Researcher: A loop aspartate, met by arginines from the antibody's heavy chain, marks this site on a bacterial DUF2442 domain-containing protein.

The target sequence is: MMGTDEYVLVDVTDVRVLSRYVTELTFDDGSVKVIDLEDWLTGPDFGWLLEDYPAFCEVAVDSESGTIRFSNGAEFSPAGLYLAAKAAVPA

The starting antibody Fv, heavy and light, is: VH: QVQLVQSGAEVKKPGASVKVSCKASGYTFTNYAINWMRQAPGQGLEWMGWIYPYTGNTKYADKFQGRVTFTLDTSISTAYMELSRLRSDDTAVYYCARSRVFYYRFSYWGQGTLVTVSS VL: DVVMTQSPLSLPVTLGQPASISCRSSQSLLSNPFFNVLHWYLQKPGQSPQLLIYKASNRASGVPDRFSGSGSGTDFTLKISRVEAEDVGVYYCMQANGTPPTFGQGTKLEIK

Modelled complex:
Amino acid sequence: MMGTDEYVLVDVTDVRVLSRYVTELTFDDGSVKVIDLEDWLTGPDFGWLLEDYPAFCEVAVDSESGTIRFSNGAEFSPAGLYLAAKAAVPA
Amino acid sequence: QVQLVQSGAEVKKPGASVKVSCKASGYTFTNYAINWMRQAPGQGLEWMGWIYPYTGNTKYADKFQGRVTFTLDTSISTAYMELSRLRSDDTAVYYCARSRVFYYRFSYWGQGTLVTVSS
Amino acid sequence: DVVMTQSPLSLPVTLGQPASISCRSSQSLLSNPFFNVLHWYLQKPGQSPQLLIYKASNRASGVPDRFSGSGSGTDFTLKISRVEAEDVGVYYCMQANGTPPTFGQGTKLEIK
Repeated sequence: MMGTDEYVLVDVTDVRVLSRYVTELTFDDGSVKVIDLEDWLTGPDFGWLLEDYPAFCEVAVDSESGTIRFSNGAEFSPAGLYLAAKAAVPA
Repeated sequence: QVQLVQSGAEVKKPGASVKVSCKASGYTFTNYAINWMRQAPGQGLEWMGWIYPYTGNTKYADKFQGRVTFTLDTSISTAYMELSRLRSDDTAVYYCARSRVFYYRFSYWGQGTLVTVSS
Repeated sequence: DVVMTQSPLSLPVTLGQPASISCRSSQSLLSNPFFNVLHWYLQKPGQSPQLLIYKASNRASGVPDRFSGSGSGTDFTLKISRVEAEDVGVYYCMQANGTPPTFGQGTKLEIK
């Protein structure tokens, strides 16, 4: 995380799978960002999603945590997503 | 379901220490900080600090620096708050609550632990 | 530390009537560029606090739409459009724009 991740106070408000694991995220600061989550799908909490693509596509926003959540309850850090994802609008 | 369950009420004498536990379930324990607040009888809420299980890092409110210690047992998803050199004005209900680090939104709270300090 | 001041501290209300609680901070709670990092909690008698409103105006999950939050910068308001018996308790605002987070003194809502 660049700088201090403790000051990124955004919530994810919408999620949309674009293609394969490329995922569009809308944040409550008004930004829309895109991230390829394939390399993030590792370990016991997330690795199984590489073998169950329909389950990956069921990803949804959890308003209590302010991030995206999978059917097993696993969540990514919203600050981590915000800092790693790239702006959706071409420069 | 996210749940935080705290240890039972304690009665202590001035000068003693108390250790309150907060057992977490229903989520990945290392993903969120455990914050501690207290509420003296008939009074408002006061933040004491947090511990972040992923790193082990702590933050203590200035008022409690040097008297409070937060620890963890990650094998049982439990956080502990120890307050030393107790005095009568430490009588309060102590709460744990989950948040993202530095994003102080407390959606889930423990049931509270009454600590009574009396001679 | 940011000082949070609530008014009134005691709020007797007739069932079915509106209620309004004010919260003022000693510093702006506007975080770059769009968030007022101000939360509201309800503590019902004998219970832990529960989150009602986050970032000034967003209702937490399961919170009825008769609850609304508004305000910006230093002045914030929680409104209940029609008070119900289950709304009894102490309401706290809390600023979360920095460390330490700080709470208002609380507003005790009672049915008269």

Modeller: That aspartate is target Asp11, with numbering sequential along each chain rather than by an antibody scheme. Every structure and outcome here is computed, and none is measured at the bench.

Researcher: Each candidate is compared with the best design so far. If heavy Phe102Tyr is the only difference from the start, does predicted binding stay the same?

Modeller: Yes, roughly. In CDR-H3, the phenylalanine grazes target Leu9, whereas the tyrosine rests against target Tyr7. Heavy Val101 also meets target Glu6, and heavy Tyr108 meets target Glu64. These added contacts bring no clear advantage, so the phenylalanine stays.

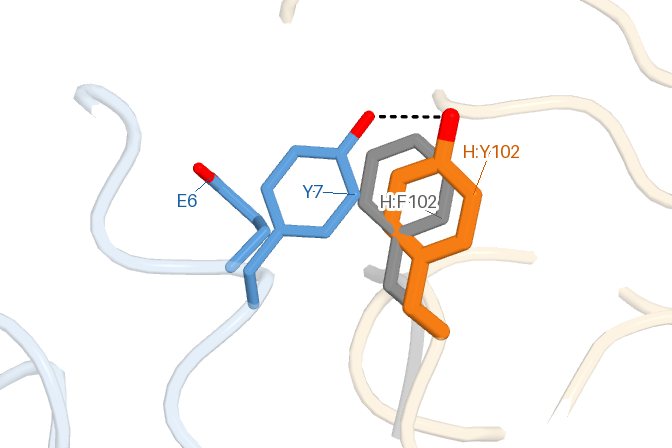
Heavy Phe102Tyr beside target Glu6 and Tyr7, with the old side chain gray, the new one orange and target residues blue. Dashes in these pictures mark polar contacts in a single prediction; the text follows the consensus of the predictions, so the two can differ.

Researcher: Is modelled binding worse or better with light Asn97Leu?

Modeller: Better, and the replacement is carried forward. The CDR-L3 asparagine has no stable target contact, while leucine just brushes target Leu9. Heavy Arg100 gains a hydrogen bond to the backbone of target Val8, and heavy Tyr108 meets target Glu64. A nonpolar side chain may suit the neighbouring target leucine, though so faint a touch is a thin explanation.

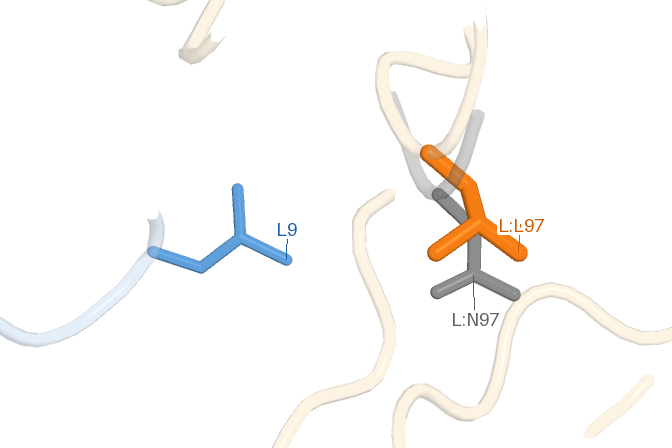
Light Asn97Leu with target Leu9.

Researcher: Does heavy Arg100Tyr do anything to predicted binding?

Modeller: Yes, it weakens it in the model. This CDR-H3 arginine forms a salt bridge with target Asp11 and hydrogen bonds to the backbone of target Val8 and Val10. Tyrosine gives those up, keeping the contact with target Pro78. Both it and heavy Arg105 now bond to the backbone of target Ser65, apparently too little compensation. The arginine stays.

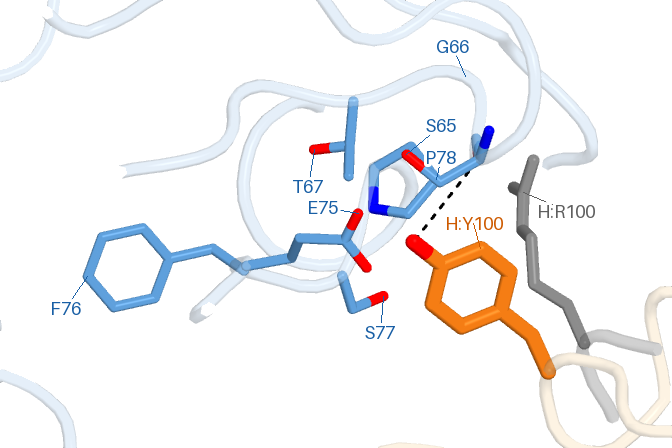
Heavy Arg100Tyr near target Ser65, Glu75 and Pro78.

Researcher: Does heavy Arg100Trp improve predicted binding?

Modeller: No, it is roughly neutral and is not kept. Tryptophan loses the same polar contacts and likewise bonds to the backbone of target Ser65, but it lies against target Ser77 as well as Pro78. Heavy Tyr108 leaves target Glu64. The broader ring may make up for the losses, so a positive charge is not the only workable option here.

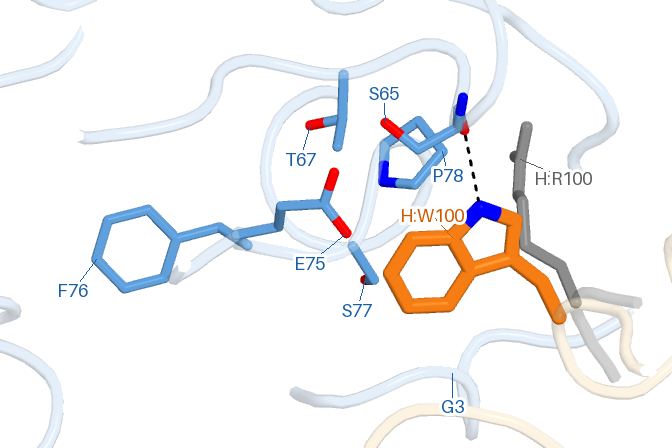
Heavy Arg100Trp near target Ser65, Ser77 and Pro78.

Researcher: Would you class expected binding with light Phe35Ser as increased, decreased or unchanged?

Modeller: Decreased, so the phenylalanine stays. Its ring in CDR-L1 covers target Leu9, Val10, Asp28 and Asp29, while serine offers only a hydrogen bond to target Asp28. The binder shifts, bringing light Asn32 against target Asp29. Light Val37 loses its contact with target Leu9, and the bonds from light Lys55 and heavy Arg100 to the target backbone at Leu9 and Val8 disappear. Nonpolar bulk probably helps seat this loop.

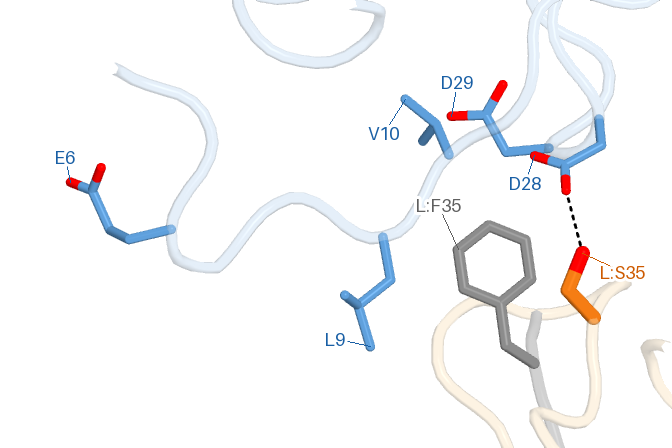
Light Phe35Ser with target Leu9, Val10, Asp28 and Asp29.

Researcher: True or false: heavy Tyr52Asn changes computed binding very little.

Modeller: False; predicted binding improves greatly, and this becomes the best design so far. The CDR-H2 tyrosine has no lasting contact, but asparagine hydrogen bonds to target Asp5 and the backbone of target Gly3. Heavy Asn57 also bonds to target Asp5, while heavy Asn31 and Tyr54 meet target Met2 and Gly3 respectively. Heavy Arg100 loses its bond to target Val8. The small amide plausibly gives the target's N-terminal stretch both room and a polar partner.

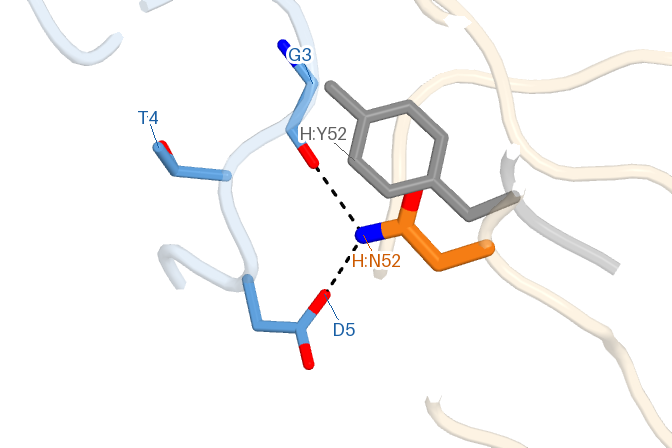
Heavy Tyr52Asn with target Gly3, Thr4 and Asp5.

Researcher: With heavy Phe102Met as the only change to that design, does predicted binding remain the same?

Modeller: No, it decreases, and the candidate is dropped. The phenylalanine now lies against target Asp5 and Tyr7; methionine keeps only the latter. Heavy Arg100 regains its bond to target Val8, but heavy Asn52 loses its bond to target Gly3, and light Leu97 its backbone bond to target Tyr7. Since tyrosine is tolerated in the earlier design, a flat aromatic ring seems preferable to a flexible chain.

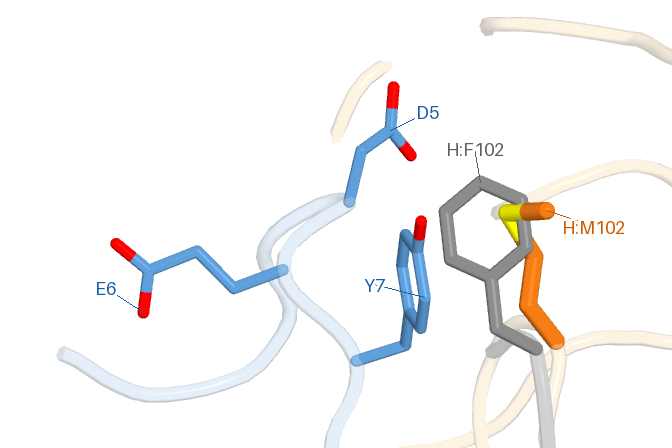
Heavy Phe102Met with target Asp5, Glu6 and Tyr7.

Researcher: Is binding expected to be better or worse with light Tyr54Leu?

Modeller: Far worse, so the tyrosine stays. This framework residue only skims target Asp11 and Ser63, and leucine makes no consistent contact. Heavy Thr55 gains a bond to target Asp5, but heavy Arg98 loses its salt bridge with target Glu64, heavy Arg100 its bond to target Ser65, and heavy Asn31 its contact with target Met2. The ring may support the heavy chain's binding loops.

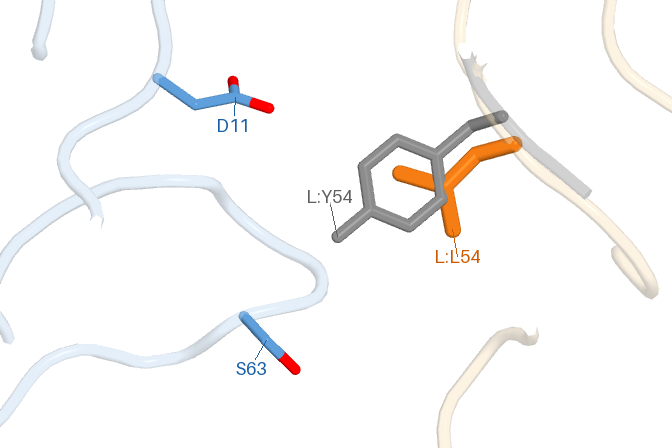
Light Tyr54Leu with target Asp11 and Ser63.

Researcher: Does heavy Tyr104Ser affect binding at all in the model?

Modeller: Yes, it sharply weakens predicted binding and is not kept. This CDR-H3 tyrosine has no persistent target contact, yet with serine the binder cannot be placed reliably, so contacts cannot explain the result. One possibility is that the ring holds the loop in shape.

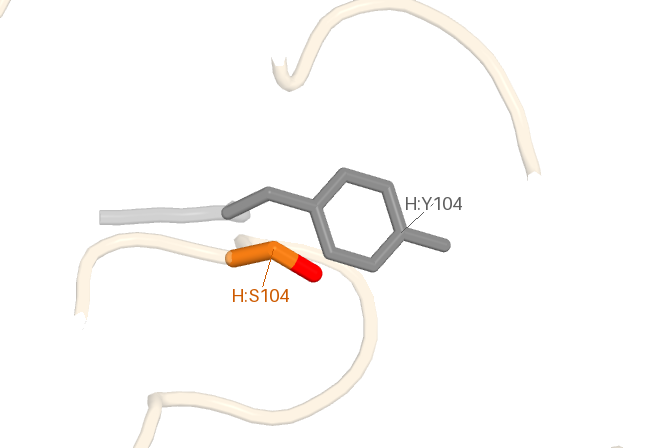
Heavy Tyr104Ser, with no target residue near enough to be drawn.

Researcher: Does light Leu97Thr improve computed binding?

Modeller: No, it makes it much worse, and leucine stays. The backbone hydrogen bond to target Tyr7 disappears, leaving threonine without a regular partner. Heavy Arg98 loses its salt bridge with target Glu64, and heavy Arg100 and Arg105 lose bonds to the target backbone at Ser65 and Ser63. As asparagine also trails leucine, the more hydrophobic side chain may help position the surrounding loops.

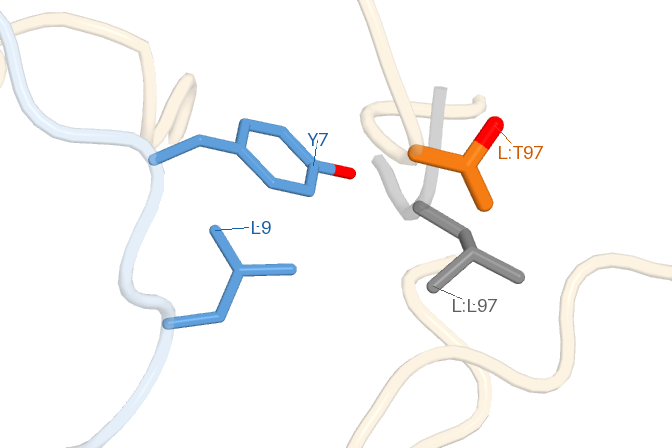
Light Leu97Thr with target Tyr7 and Leu9.

Researcher: How does light Ser31Tyr leave predicted binding: increased, decreased or unchanged?

Modeller: Increased, making this the best design so far. The CDR-L1 serine has no firm contact, whereas tyrosine lies against target Tyr7 and Leu9 and hydrogen bonds to the latter's backbone. Its reach seems to suit this patch, offering a ring to the side chains and a polar group to the backbone.

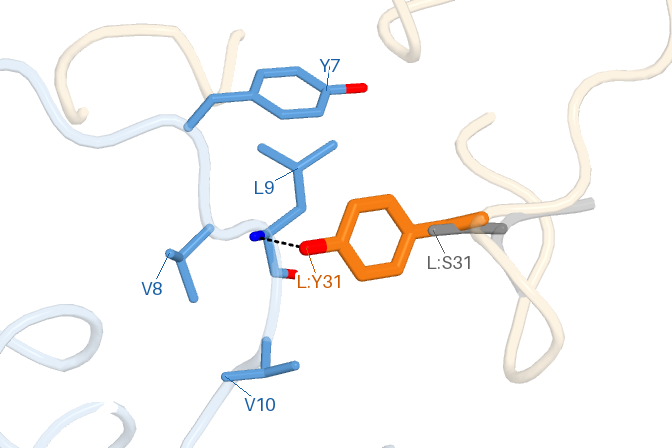
Light Ser31Tyr with target Tyr7, Val8, Leu9 and Val10.

Researcher: True or false: against that design, light Phe35Ile makes little difference to modelled binding.

Modeller: True, and phenylalanine is retained. The ring touches target Leu9, Val10 and Asp28, while isoleucine sits against target Asp28 and Asp29. Set beside the serine result, this suggests that nonpolar bulk matters more than aromaticity, although light Tyr31 now also covers target Leu9 and may cushion the change.

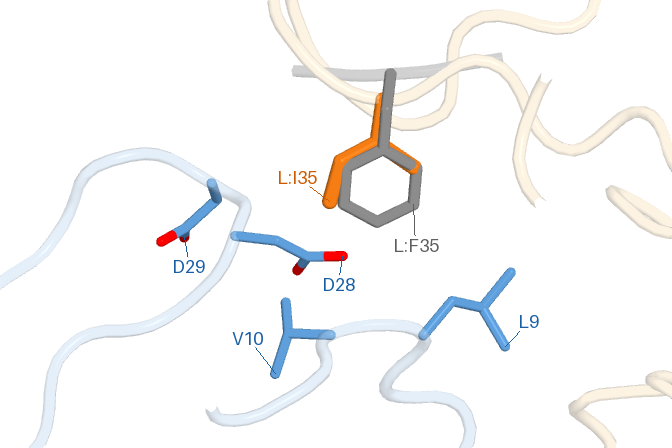
Light Phe35Ile with target Leu9, Val10, Asp28 and Asp29.

Researcher: If heavy Thr55Lys is the sole difference, is binding expected to hold level?

Modeller: Yes, about level, so threonine stays. In CDR-H2 it only grazes target Gly3 and Asp5. Lysine lies along that aspartate and forms a salt bridge, but heavy Asn52 loses its bond to the same residue, and heavy Tyr32 no longer rests against target Glu75. The gain and losses may cancel.

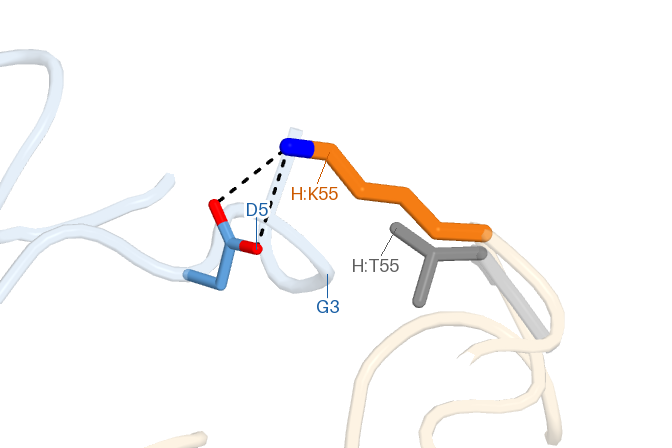
Heavy Thr55Lys with target Gly3 and Asp5.

Researcher: Is predicted binding worse or better with heavy Tyr103Met?

Modeller: Neither, and it is not carried forward. The CDR-H3 tyrosine touches target Leu9 and Asp11 and hydrogen bonds to the aspartate; methionine keeps only the leucine contact. Heavy Arg100 trades its bond to target Val10 for a salt bridge with target Glu75, and heavy Asn31 and Tyr32 leave target Met2. Nonpolar contact may be enough here, perhaps helped by the new salt bridge.

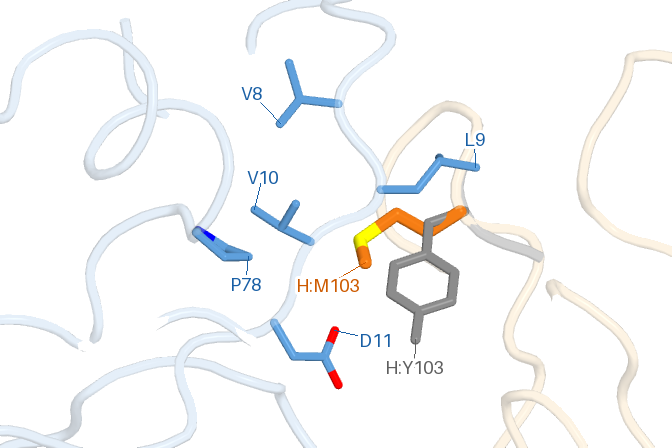
Heavy Tyr103Met near target Leu9, Val10 and Asp11.

Researcher: Does heavy Asn57Lys do anything to computed binding?

Modeller: Not really, so asparagine stays. Its hydrogen bond from CDR-H2 to target Asp5 becomes a salt bridge. The carboxylate seems to accept either partner, perhaps because the cost of stripping water from lysine offsets the added attraction.

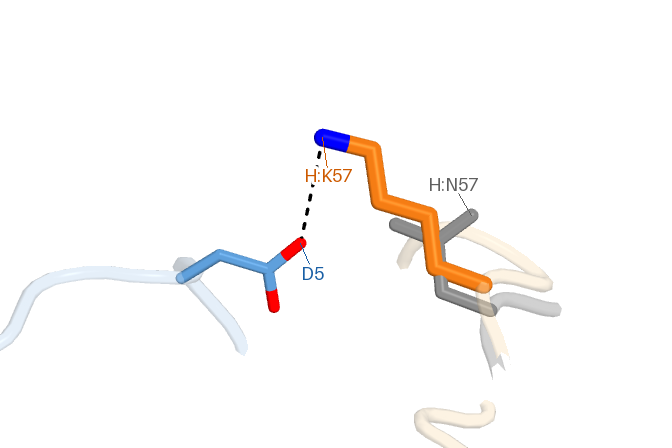
Heavy Asn57Lys with target Asp5.

Researcher: Is heavy Tyr54Phe predicted to improve binding?

Modeller: No, it is about neutral, and tyrosine is kept. Either ring in CDR-H2 rests on target Gly3, which suggests that the hydroxyl adds little.

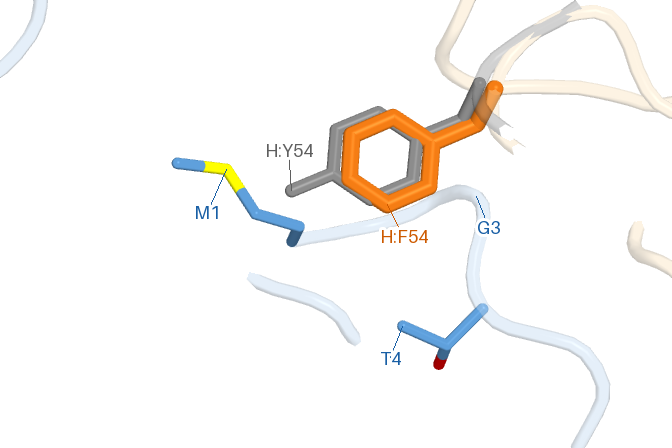
Heavy Tyr54Phe with target Met1, Gly3 and Thr4.

Researcher: And with heavy Tyr32Ile, is modelled binding increased, decreased or unchanged?

Modeller: Greatly decreased, so the candidate is dropped. The CDR-H1 tyrosine lies against target Met2 and Glu75 and hydrogen bonds to the glutamate. Isoleucine keeps none of this, probably because it is shorter and has no hydroxyl. Heavy Tyr54 picks up target Met2, but heavy Arg98 loses its salt bridge with target Glu64.

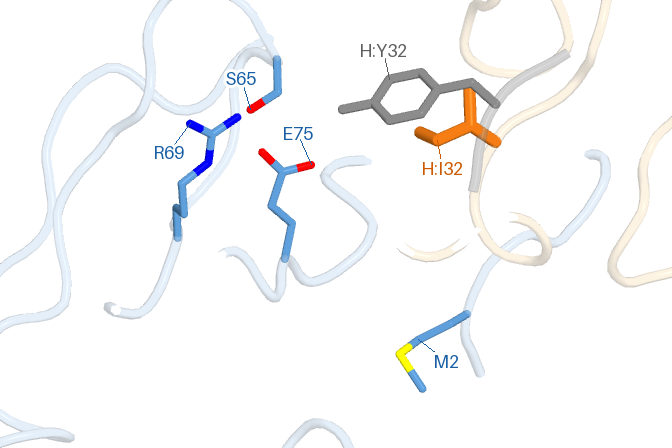
Heavy Tyr32Ile with target Met2, Ser65, Arg69 and Glu75.

Researcher: Which design is best overall?

Modeller: The one combining light Asn97Leu, heavy Tyr52Asn and light Ser31Tyr. It is predicted to bind far better than the start, with a confidently modelled interface.

Its sequence is: VH: QVQLVQSGAEVKKPGASVKVSCKASGYTFTNYAINWMRQAPGQGLEWMGWINPYTGNTKYADKFQGRVTFTLDTSISTAYMELSRLRSDDTAVYYCARSRVFYYRFSYWGQGTLVTVSS VL: DVVMTQSPLSLPVTLGQPASISCRSSQSLLYNPFFNVLHWYLQKPGQSPQLLIYKASNRASGVPDRFSGSGSGTDFTLKISRVEAEDVGVYYCMQALGTPPTFGQGTKLEIK

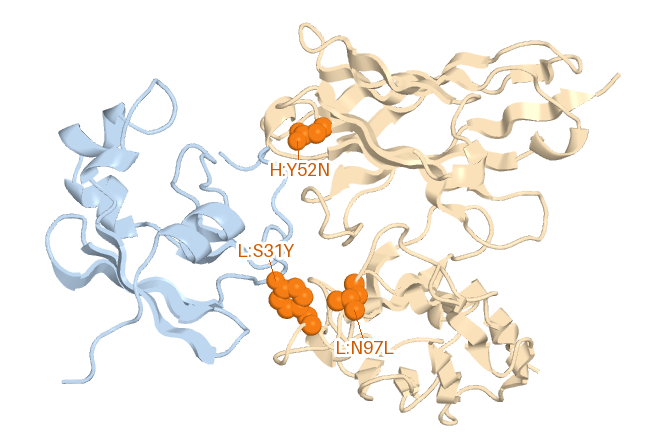
The whole final complex, with the target pale blue, the binder pale orange and side chains that differ from the start as orange spheres.

Researcher: What does this target want from a binder?

Modeller: The predictions favor positive charges and hydrogen bond donors facing its acidic loops. Heavy Arg100, heavy Arg105 and light Lys55 pair with target Asp11, heavy Arg98 with target Glu64, and heavy Tyr32 with target Glu75. Of those charged positions only heavy 100 is varied, and it tolerates tryptophan but not tyrosine. Near target Gly3 and Asp5, the small, polar heavy Asn52 is favored over tyrosine, while extra lysines nearby bring no clear gain.

Around target Tyr7 and Leu9, the predictions favor substantial aromatic or nonpolar side chains: tyrosine at light 31, leucine at light 97, a ring at heavy 102 and hydrophobic bulk at light 35. They argue against small polar residues at light 35 and 97, and against trading heavy Tyr32 for isoleucine. They also favor keeping light Tyr54 and heavy Tyr104, which hardly meet the target yet whose replacements carry a large predicted cost.